# Tuning an antibody against the toxin RelE

The target is the addiction module toxin RelE from the Parcubacteria group: MSIKNFEIRFFDEALDFIYQLSEADKAKILAHIKTMETDFDTVYTKLLKSPIRELVVKKYRLLFFIKKNTIYFVRGFIKKSQKTPIQEIHKAEDIYKMMQ

The starting antibody Fv, numbered sequentially along each chain, is: VH: QVQLQQSDAELVKPGASVKISCKASGYTFTSYRMHWAKQKPEQGLEWIGYIDPKNGNTKYNEKFKGKATLTADKSSSTAYMQLNSLTSEDSAVYFCKRYYFTHWGQGTTLTVSS VL: DIQMTQSPASLSVSVGETVTITCRASENIGYNLAWYQQKQGKSPQLLVYAASFRKDGVPSRFSGSGSGTQYSLKINSLQSEDFGSYYCQHVSKNSWTFGGGTRLEIK

Predicted complex (target, then binder):
Amino acid sequence: MSIKNFEIRFFDEALDFIYQLSEADKAKILAHIKTMETDFDTVYTKLLKSPIRELVVKKYRLLFFIKKNTIYFVRGFIKKSQKTPIQEIHKAEDIYKMMQ
Amino acid sequence: QVQLQQSDAELVKPGASVKISCKASGYTFTSYRMHWAKQKPEQGLEWIGYIDPKNGNTKYNEKFKGKATLTADKSSSTAYMQLNSLTSEDSAVYFCKRYYFTHWGQGTTLTVSS
Amino acid sequence: DIQMTQSPASLSVSVGETVTITCRASENIGYNLAWYQQKQGKSPQLLVYAASFRKDGVPSRFSGSGSGTQYSLKINSLQSEDFGSYYCQHVSKNSWTFGGGTRLEIK
Repeated sequence: MSIKNFEIRFFDEALDFIYQLSEADKAKILAHIKTMETDFDTVYTKLLKSPIRELVVKKYRLLFFIKKNTIYFVRGFIKKSQKTPIQEIHKAEDIYKMMQ
Repeated sequence: QVQLQQSDAELVKPGASVKISCKASGYTFTSYRMHWAKQKPEQGLEWIGYIDPKNGNTKYNEKFKGKATLTADKSSSTAYMQLNSLTSEDSAVYFCKRYYFTHWGQGTTLTVSS
Repeated sequence: DIQMTQSPASLSVSVGETVTITCRASENIGYNLAWYQQKQGKSPQLLVYAASFRKDGVPSRFSGSGSGTQYSLKINSLQSEDFGSYYCQHVSKNSWTFGGGTRLEIK
């Protein structure tokens, strides 16, 4: 098993979303994100629309993308339907483009 | 971008009061608690308390109850800290800081001198 | 009331050395811990948040670790610009507590 090392960065909106949750849910999300640094493949994520990916924890969704070995968390929301809201994907894409 | 701009340095006499301001921009002022901290020369940081600008609720470190009064003005996106009955022990740099981790004001130096 | 005990209070070290600064919380604080660097006359600058995530732009020689009640900031291969004061902080919605600070001085 190979060890992959990612850096983790948060945009304010994603961090704000996480830190407004209950202590238990915040801790669970942050533990998953910490695992992504060294064992990314063991954490449940989904590719939504290249390059936008989604971390899935309970009812919570954190949108991220990867650039140069850095995982950037850019959006967080509570999933209310089976599809990720297209508006959230667009917001994440806009941030990705701003970083090009 | 988030900015917290504090009022200018103050030189005041013992027994007076002072009101330090912290003007917020680049975010929704009412969505975050504003915290205040004190740093005396050659000493560490002390938490004073916070105000929730949405509803005016405050919480104070017991050490600062009666010394500090925190207020906020939603219309100007400005938080205030009033310090009463000043003594030389109140000479310090005072910081405002938005809740979470990253955004500090630049600090306001208070000098209490006879 | 959470108390943060930071050690050491000061260190004299040379460029190139490895430094470890520790903070102990009086109870389990989970991920509610940050590390700051402060240069004389400046506001504190965030280095590490949520115990172990480095702020963007912070050199990789800085690393935070720990959980529960024991936390550390490690500086590998110290550089001349790393001298200054360092603080840990318990950050919660309802209260903050700072560690007593560590003055890092050139030997």

Every structure and outcome here comes from a model's prediction, not from an experiment.

## Light-chain CDR-L2 and its neighbours

The first mutant combines light-chain Y31D and F53S. The predicted outcome is a large loss of affinity. In the starting design, our template until something beats it, light-chain Y31 rests on the target's A27, L30 and A31, while light-chain F53 sits among the target's I8, F10, I33 and K34. The mutant cannot be placed reliably on the target. Small polar side chains probably cover these mostly nonpolar patches poorly, though either substitution could be responsible.

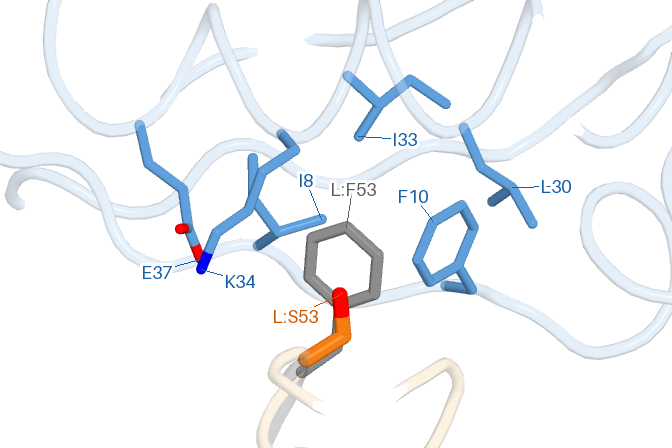
Light-chain F53S overlaid on the template's pose, with the old side chain in gray, the new one in orange and target residues, including I8, F10, I33 and K34, in blue. Dashes in these pictures mark polar contacts in a single prediction; some don't hold up in repeat predictions, and the text doesn't count them.

The likely effect of light-chain Y49W with S52W is that predicted binding gets much weaker. Light-chain W49, in the framework, reaches beyond the target's F10 and L15 to Y19 and L30, but loses tyrosine's hydrogen bond to the F10 backbone. Light-chain W52 leans on target K34, where serine makes a hydrogen bond. The backbone hydrogen bond from light-chain Y31 to target Y19 also goes. The added bulk apparently does not repay these losses.

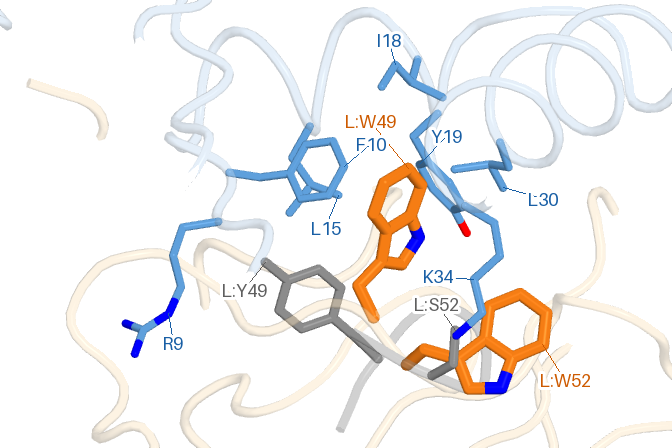
Light-chain Y49W and S52W beside target F10, L15, Y19, L30 and K34.

For light-chain S52E, predicted affinity is compromised. Glutamate replaces the hydrogen bond to target K34 with a salt bridge, but also brings its negative charge close to target E37. Among other changes, light-chain F53 loses contact with target K34, and heavy-chain R98 loses its salt bridge to target D12. Repulsion and these disturbances may outweigh the new charge pair.

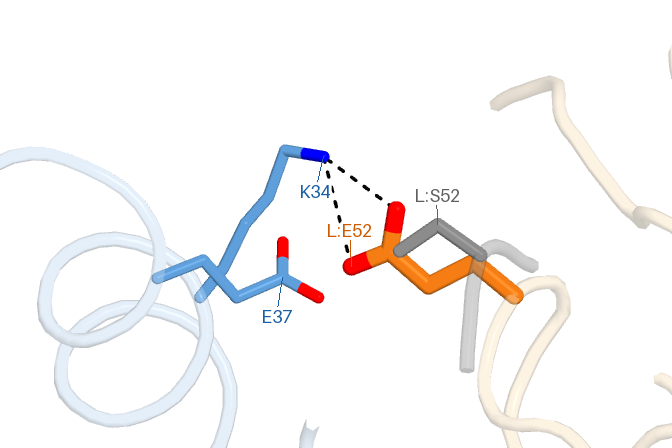
Light-chain S52E with target K34 and E37.

With heavy-chain T102D and light-chain R54N, modelled binding deteriorates versus the template. Heavy-chain T102 only grazes target D12, whereas light-chain R54 forms a salt bridge with target E7, despite lying near the positive target R9. Neither replacement keeps a stable contact. The missing salt bridge is a plausible cause, but the two substitutions are not tested apart.

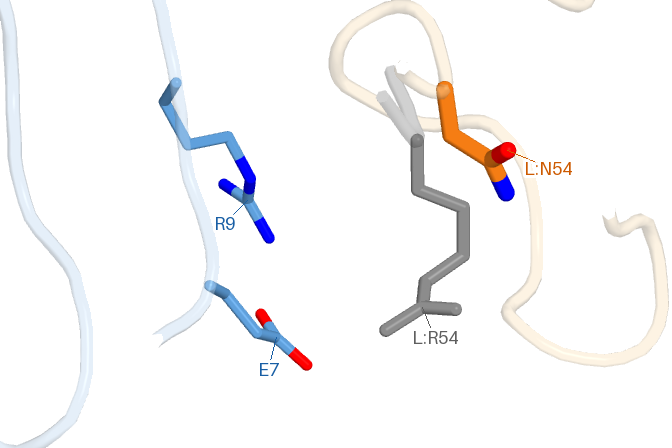
Light-chain R54N with target E7 and R9.

Following light-chain F53R, computed affinity decreases sharply relative to the template. The phenyl ring that lies against target I8, F10, I33 and K34 gives way to a flexible, charged side chain, and no dependable binding arrangement emerges. This single substitution shows that the position matters in its own right, probably because the ring fits a greasy patch where charge is costly to bury.

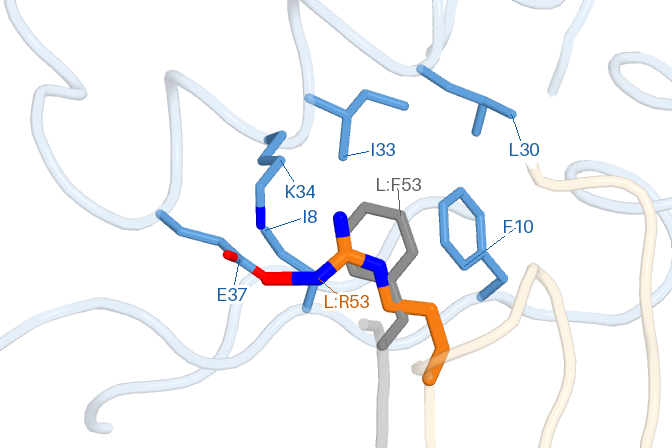
Light-chain F53R amid target I8, F10, I33 and K34.

## CDR-H3 and the light-chain contacts around it

The next mutant carries heavy-chain R98N and Y100K. The predicted outcome is a steep loss of affinity. In the template, heavy-chain R98 pairs with target D12, and heavy-chain Y100 lies across target D16, Y19 and Q20, hydrogen bonding to Q20. Giving up a salt bridge and an aromatic surface together may be too much, but the mutant's placement is too uncertain to tell what the new residues do.

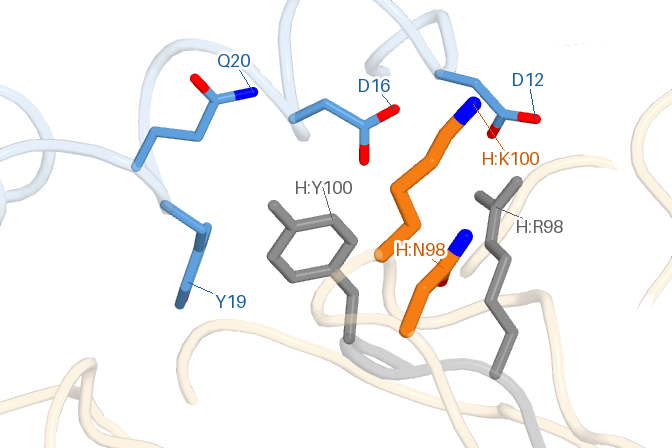
Heavy-chain R98N and Y100K near target D12, D16, Y19 and Q20.

Heavy-chain R98E with light-chain N32Q is expected to make binding weaker. The first substitution turns attraction to target D12 into a meeting of like charges. The second trades hydrogen bonds with target E23 and K26 for contact with target Y19. The antibody also shifts, and heavy-chain Y32 and Y100 lose their hold on target D16. Either substitution could contribute.

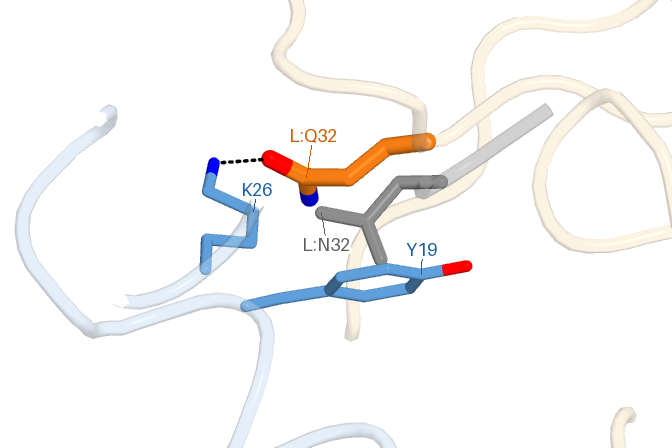
Light-chain N32Q near target Y19 and K26, with the template overlaid on the mutant's pose.

For light-chain Y49V with D56E, predicted affinity is improved. Valine gives up the hydrogen bond to the target's F10 backbone, but still touches F10 and L15 and adds Y19. Glutamate preserves the salt bridge to target R9. Elsewhere, light-chain K93 gains a backbone hydrogen bond to target E23, and heavy-chain R98 lets go of target D12. A compact nonpolar residue may suit light-chain position 49 better than a large ring, although the credit cannot be divided. Both substitutions enter the template.

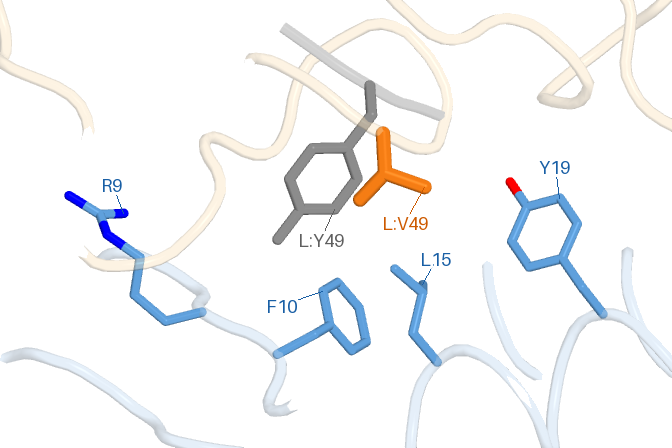
Light-chain Y49V with target R9, F10, L15 and Y19.

With heavy-chain Y99E and Y100S, modelled binding holds steady versus the new template. Both tyrosines touch target Q20, and heavy-chain Y100 also contacts target Y19 and hydrogen bonds to its backbone. Their replacements merely brush target D16. The contacts do not explain why losing so much costs so little. The template stays as it is.

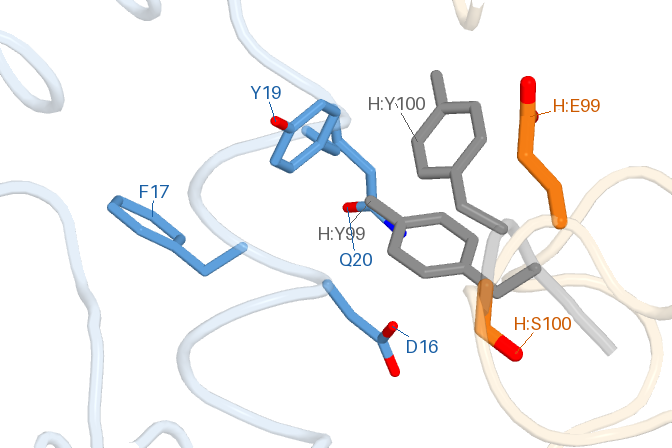
Heavy-chain Y99E and Y100S beside target D16, F17, Y19 and Q20.

After heavy-chain R98G and F101L, computed affinity decreases. In this template heavy-chain R98 forms a salt bridge with target D16, which glycine cannot replace. Heavy-chain F101 presses against target L15 and Y19, while leucine offers only a backbone hydrogen bond to target D16. Light-chain Y31 and V49 also lose some packing, and new contacts from light-chain E56 to target F10 and F11 apparently fail to compensate.

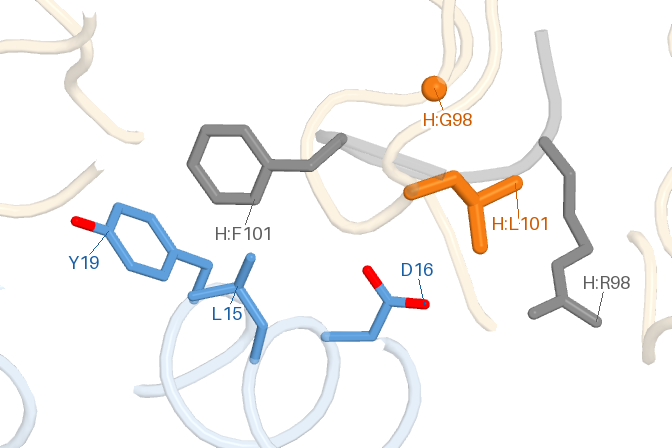
Heavy-chain R98G and F101L with target L15, D16 and Y19.

Heavy-chain F101E is tried alone. The predicted outcome is a loss of affinity. Glutamate abandons the ring's contacts with target L15 and Y19 and just skims target D16, another acid. Heavy-chain Y100 picks up contact with target L15, but seemingly cannot stand in for a hydrophobic ring at its neighbour's position.

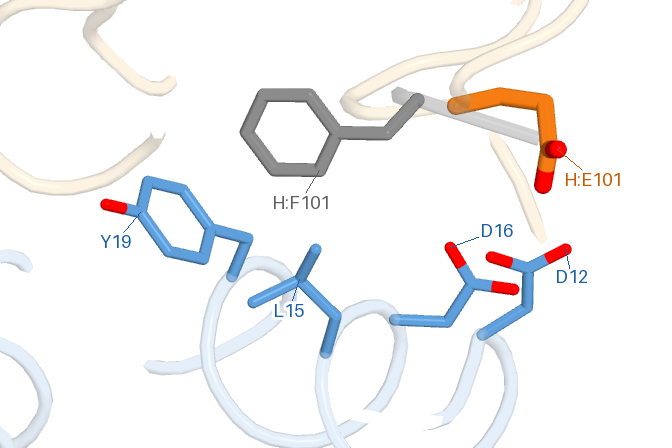
Heavy-chain F101E near target D12, L15, D16 and Y19.

## The fringe of the light-chain interface

Light-chain V91F is predicted to make binding weaker. This CDR-L3 valine hardly reaches target Y19 and K26. Phenylalanine does settle against target Y19, but the backbone hydrogen bond from light-chain K93 to target E23 disappears. The larger ring may crowd a region where several antibody residues already meet the same tyrosine.

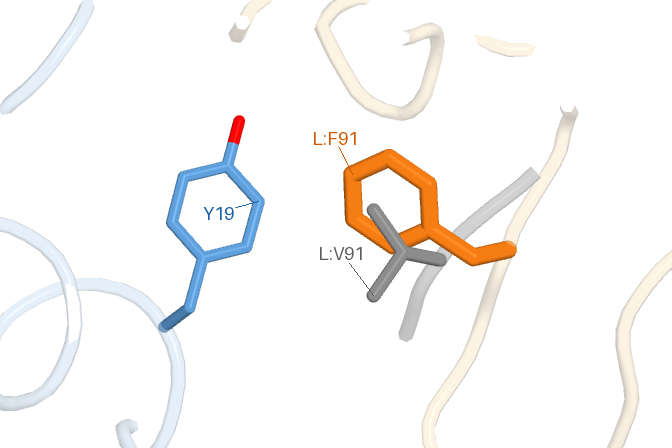
Light-chain V91F beside target Y19.

For light-chain A51I, expected affinity is improved. Neither alanine nor isoleucine makes lasting contact with the target, so the contacts offer no explanation. One possibility is that the larger side chain steadies CDR-L2. The bond from light-chain K93 to target E23 vanishes here too, which argues against it being decisive in the previous mutant. A51I joins the template.

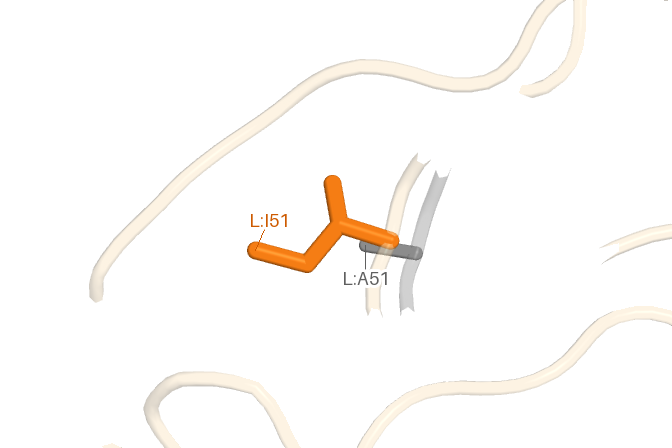
Light-chain A51I, with no target residue close enough to be drawn.

## Aromatic positions on both chains

With heavy-chain F101N and light-chain F53W, modelled binding deteriorates greatly versus the template. Asparagine leaves target L15 and Y19 without finding another partner. Tryptophan keeps the light-chain phenylalanine's contacts, adds target L30 and hydrogen bonds to target E37. However, light-chain A50 loses target L30, and light-chain Y31 loses its backbone hydrogen bond to target Y19. The cause may be the missing heavy-chain ring, the bulkier light-chain ring, or both.

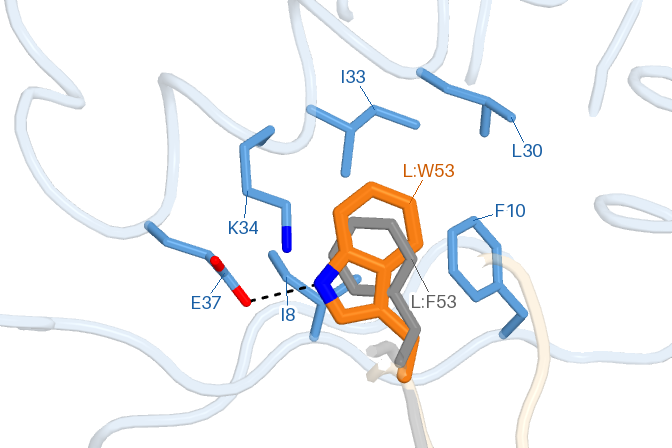
Light-chain F53W among target I8, F10, L30, I33, K34 and E37.

Following heavy-chain R98N and light-chain F53Y, computed affinity falls far below the template's. The heavy-chain salt bridge to target D16 is gone. Tyrosine keeps target I8 and F10 and hydrogen bonds to E37, but no longer touches I33 or K34, and light-chain S52 loses its hydrogen bond to target K34. The hydroxyl may draw the ring out of place, though its effect cannot be separated from the loss of arginine.

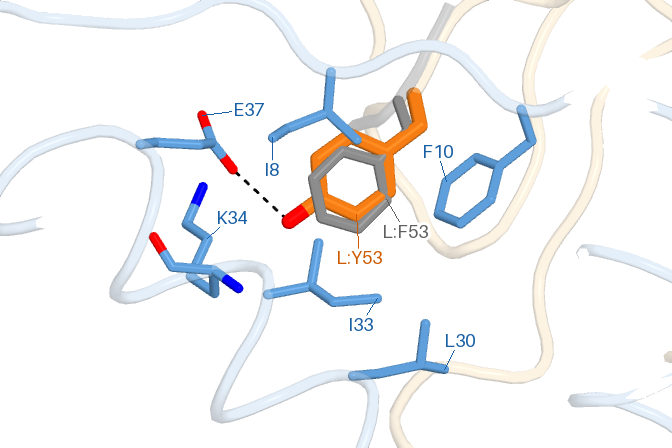
Light-chain F53Y with target I8, F10, I33, K34 and E37.

Another mutant pairs heavy-chain Y100P with light-chain E56D. The predicted outcome is essentially no change in affinity. Proline rests against target D16 and Y19, while heavy-chain Y99 takes over the hydrogen bond to the target's Y19 backbone, which may cushion the change. The shorter light-chain aspartate loses the salt bridge and scarcely reaches target R9 and Y72. Neither substitution is kept.

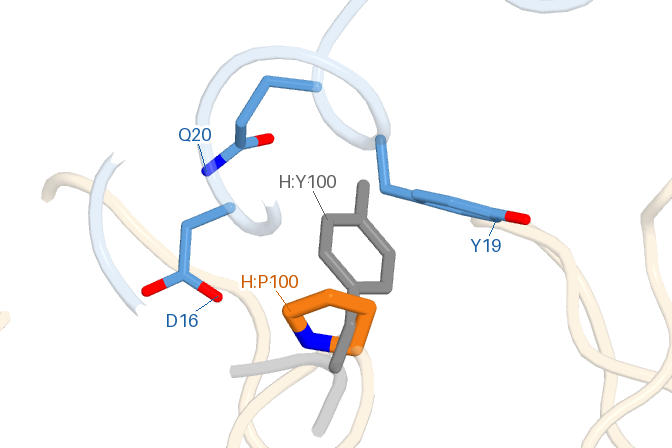
Heavy-chain Y100P near target D16, Y19 and Q20.

The likely effect of heavy-chain Y99E with light-chain Y31F is that modelled binding gets stronger. Glutamate only brushes target D16, which the heavy-chain tyrosine lies against. Light-chain F31 retains the backbone hydrogen bond to target Y19, which needs no hydroxyl, and covers target A27 as well as L30 and A31. A purely nonpolar ring may suit that helix face better, but neither substitution is tested alone. Both are carried forward.

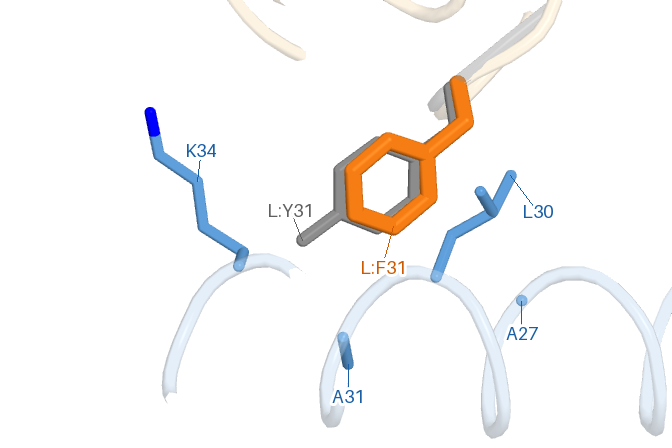
Light-chain Y31F beside target A27, L30, A31 and K34.

## The whole interface

The best design carries heavy-chain Y99E and light-chain Y31F, Y49V, A51I and D56E, and is predicted to bind far better than the start: VH: QVQLQQSDAELVKPGASVKISCKASGYTFTSYRMHWAKQKPEQGLEWIGYIDPKNGNTKYNEKFKGKATLTADKSSSTAYMQLNSLTSEDSAVYFCKREYFTHWGQGTTLTVSS VL: DIQMTQSPASLSVSVGETVTITCRASENIGFNLAWYQQKQGKSPQLLVVAISFRKEGVPSRFSGSGSGTQYSLKINSLQSEDFGSYYCQHVSKNSWTFGGGTRLEIK

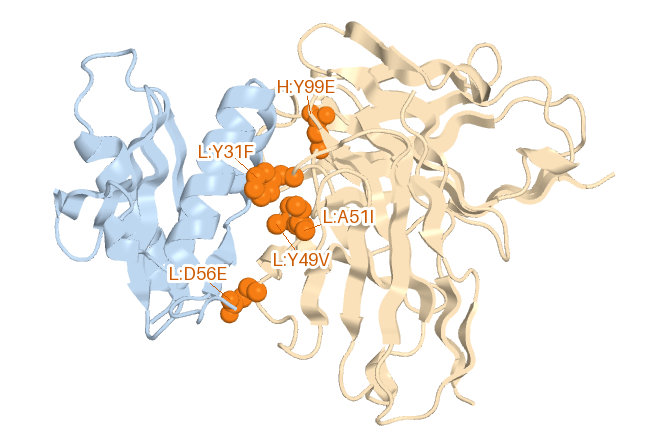
The final complex, with the target in pale blue, the antibody in pale orange and side chains that differ from the start as orange spheres.

The predictions favor well-fitted nonpolar side chains on RelE's hydrophobic patches. The clearest cases are phenylalanine at light-chain 53, against target I8, F10, I33 and K34, and at heavy-chain 101, against target L15 and Y19. Paired substitutions also support phenylalanine at light-chain 31 and a compact valine at light-chain 49. Isoleucine at light-chain 51 is predicted to help without a steady contact.

Around this core, the favored design matches charges: heavy-chain R98 with target D16, light-chain R54 with target E7, and light-chain E56 with target R9. It keeps small hydrogen-bonding residues at light-chain 32 and 52, facing target E23 and K26, and target K34, respectively. Most of this evidence comes from double mutants. Heavy-chain 99 and 100 appear more tolerant, although lysine at 100 belongs to a pair that fares very poorly.

The predictions argue against putting charge in place of the two key phenylalanines, adding bulky rings at light-chain 49 and 52 together or at 91, and placing an acid beside target E37. Several mutants gain contacts yet lose predicted affinity, so a new contact is worth judging alongside whatever it displaces.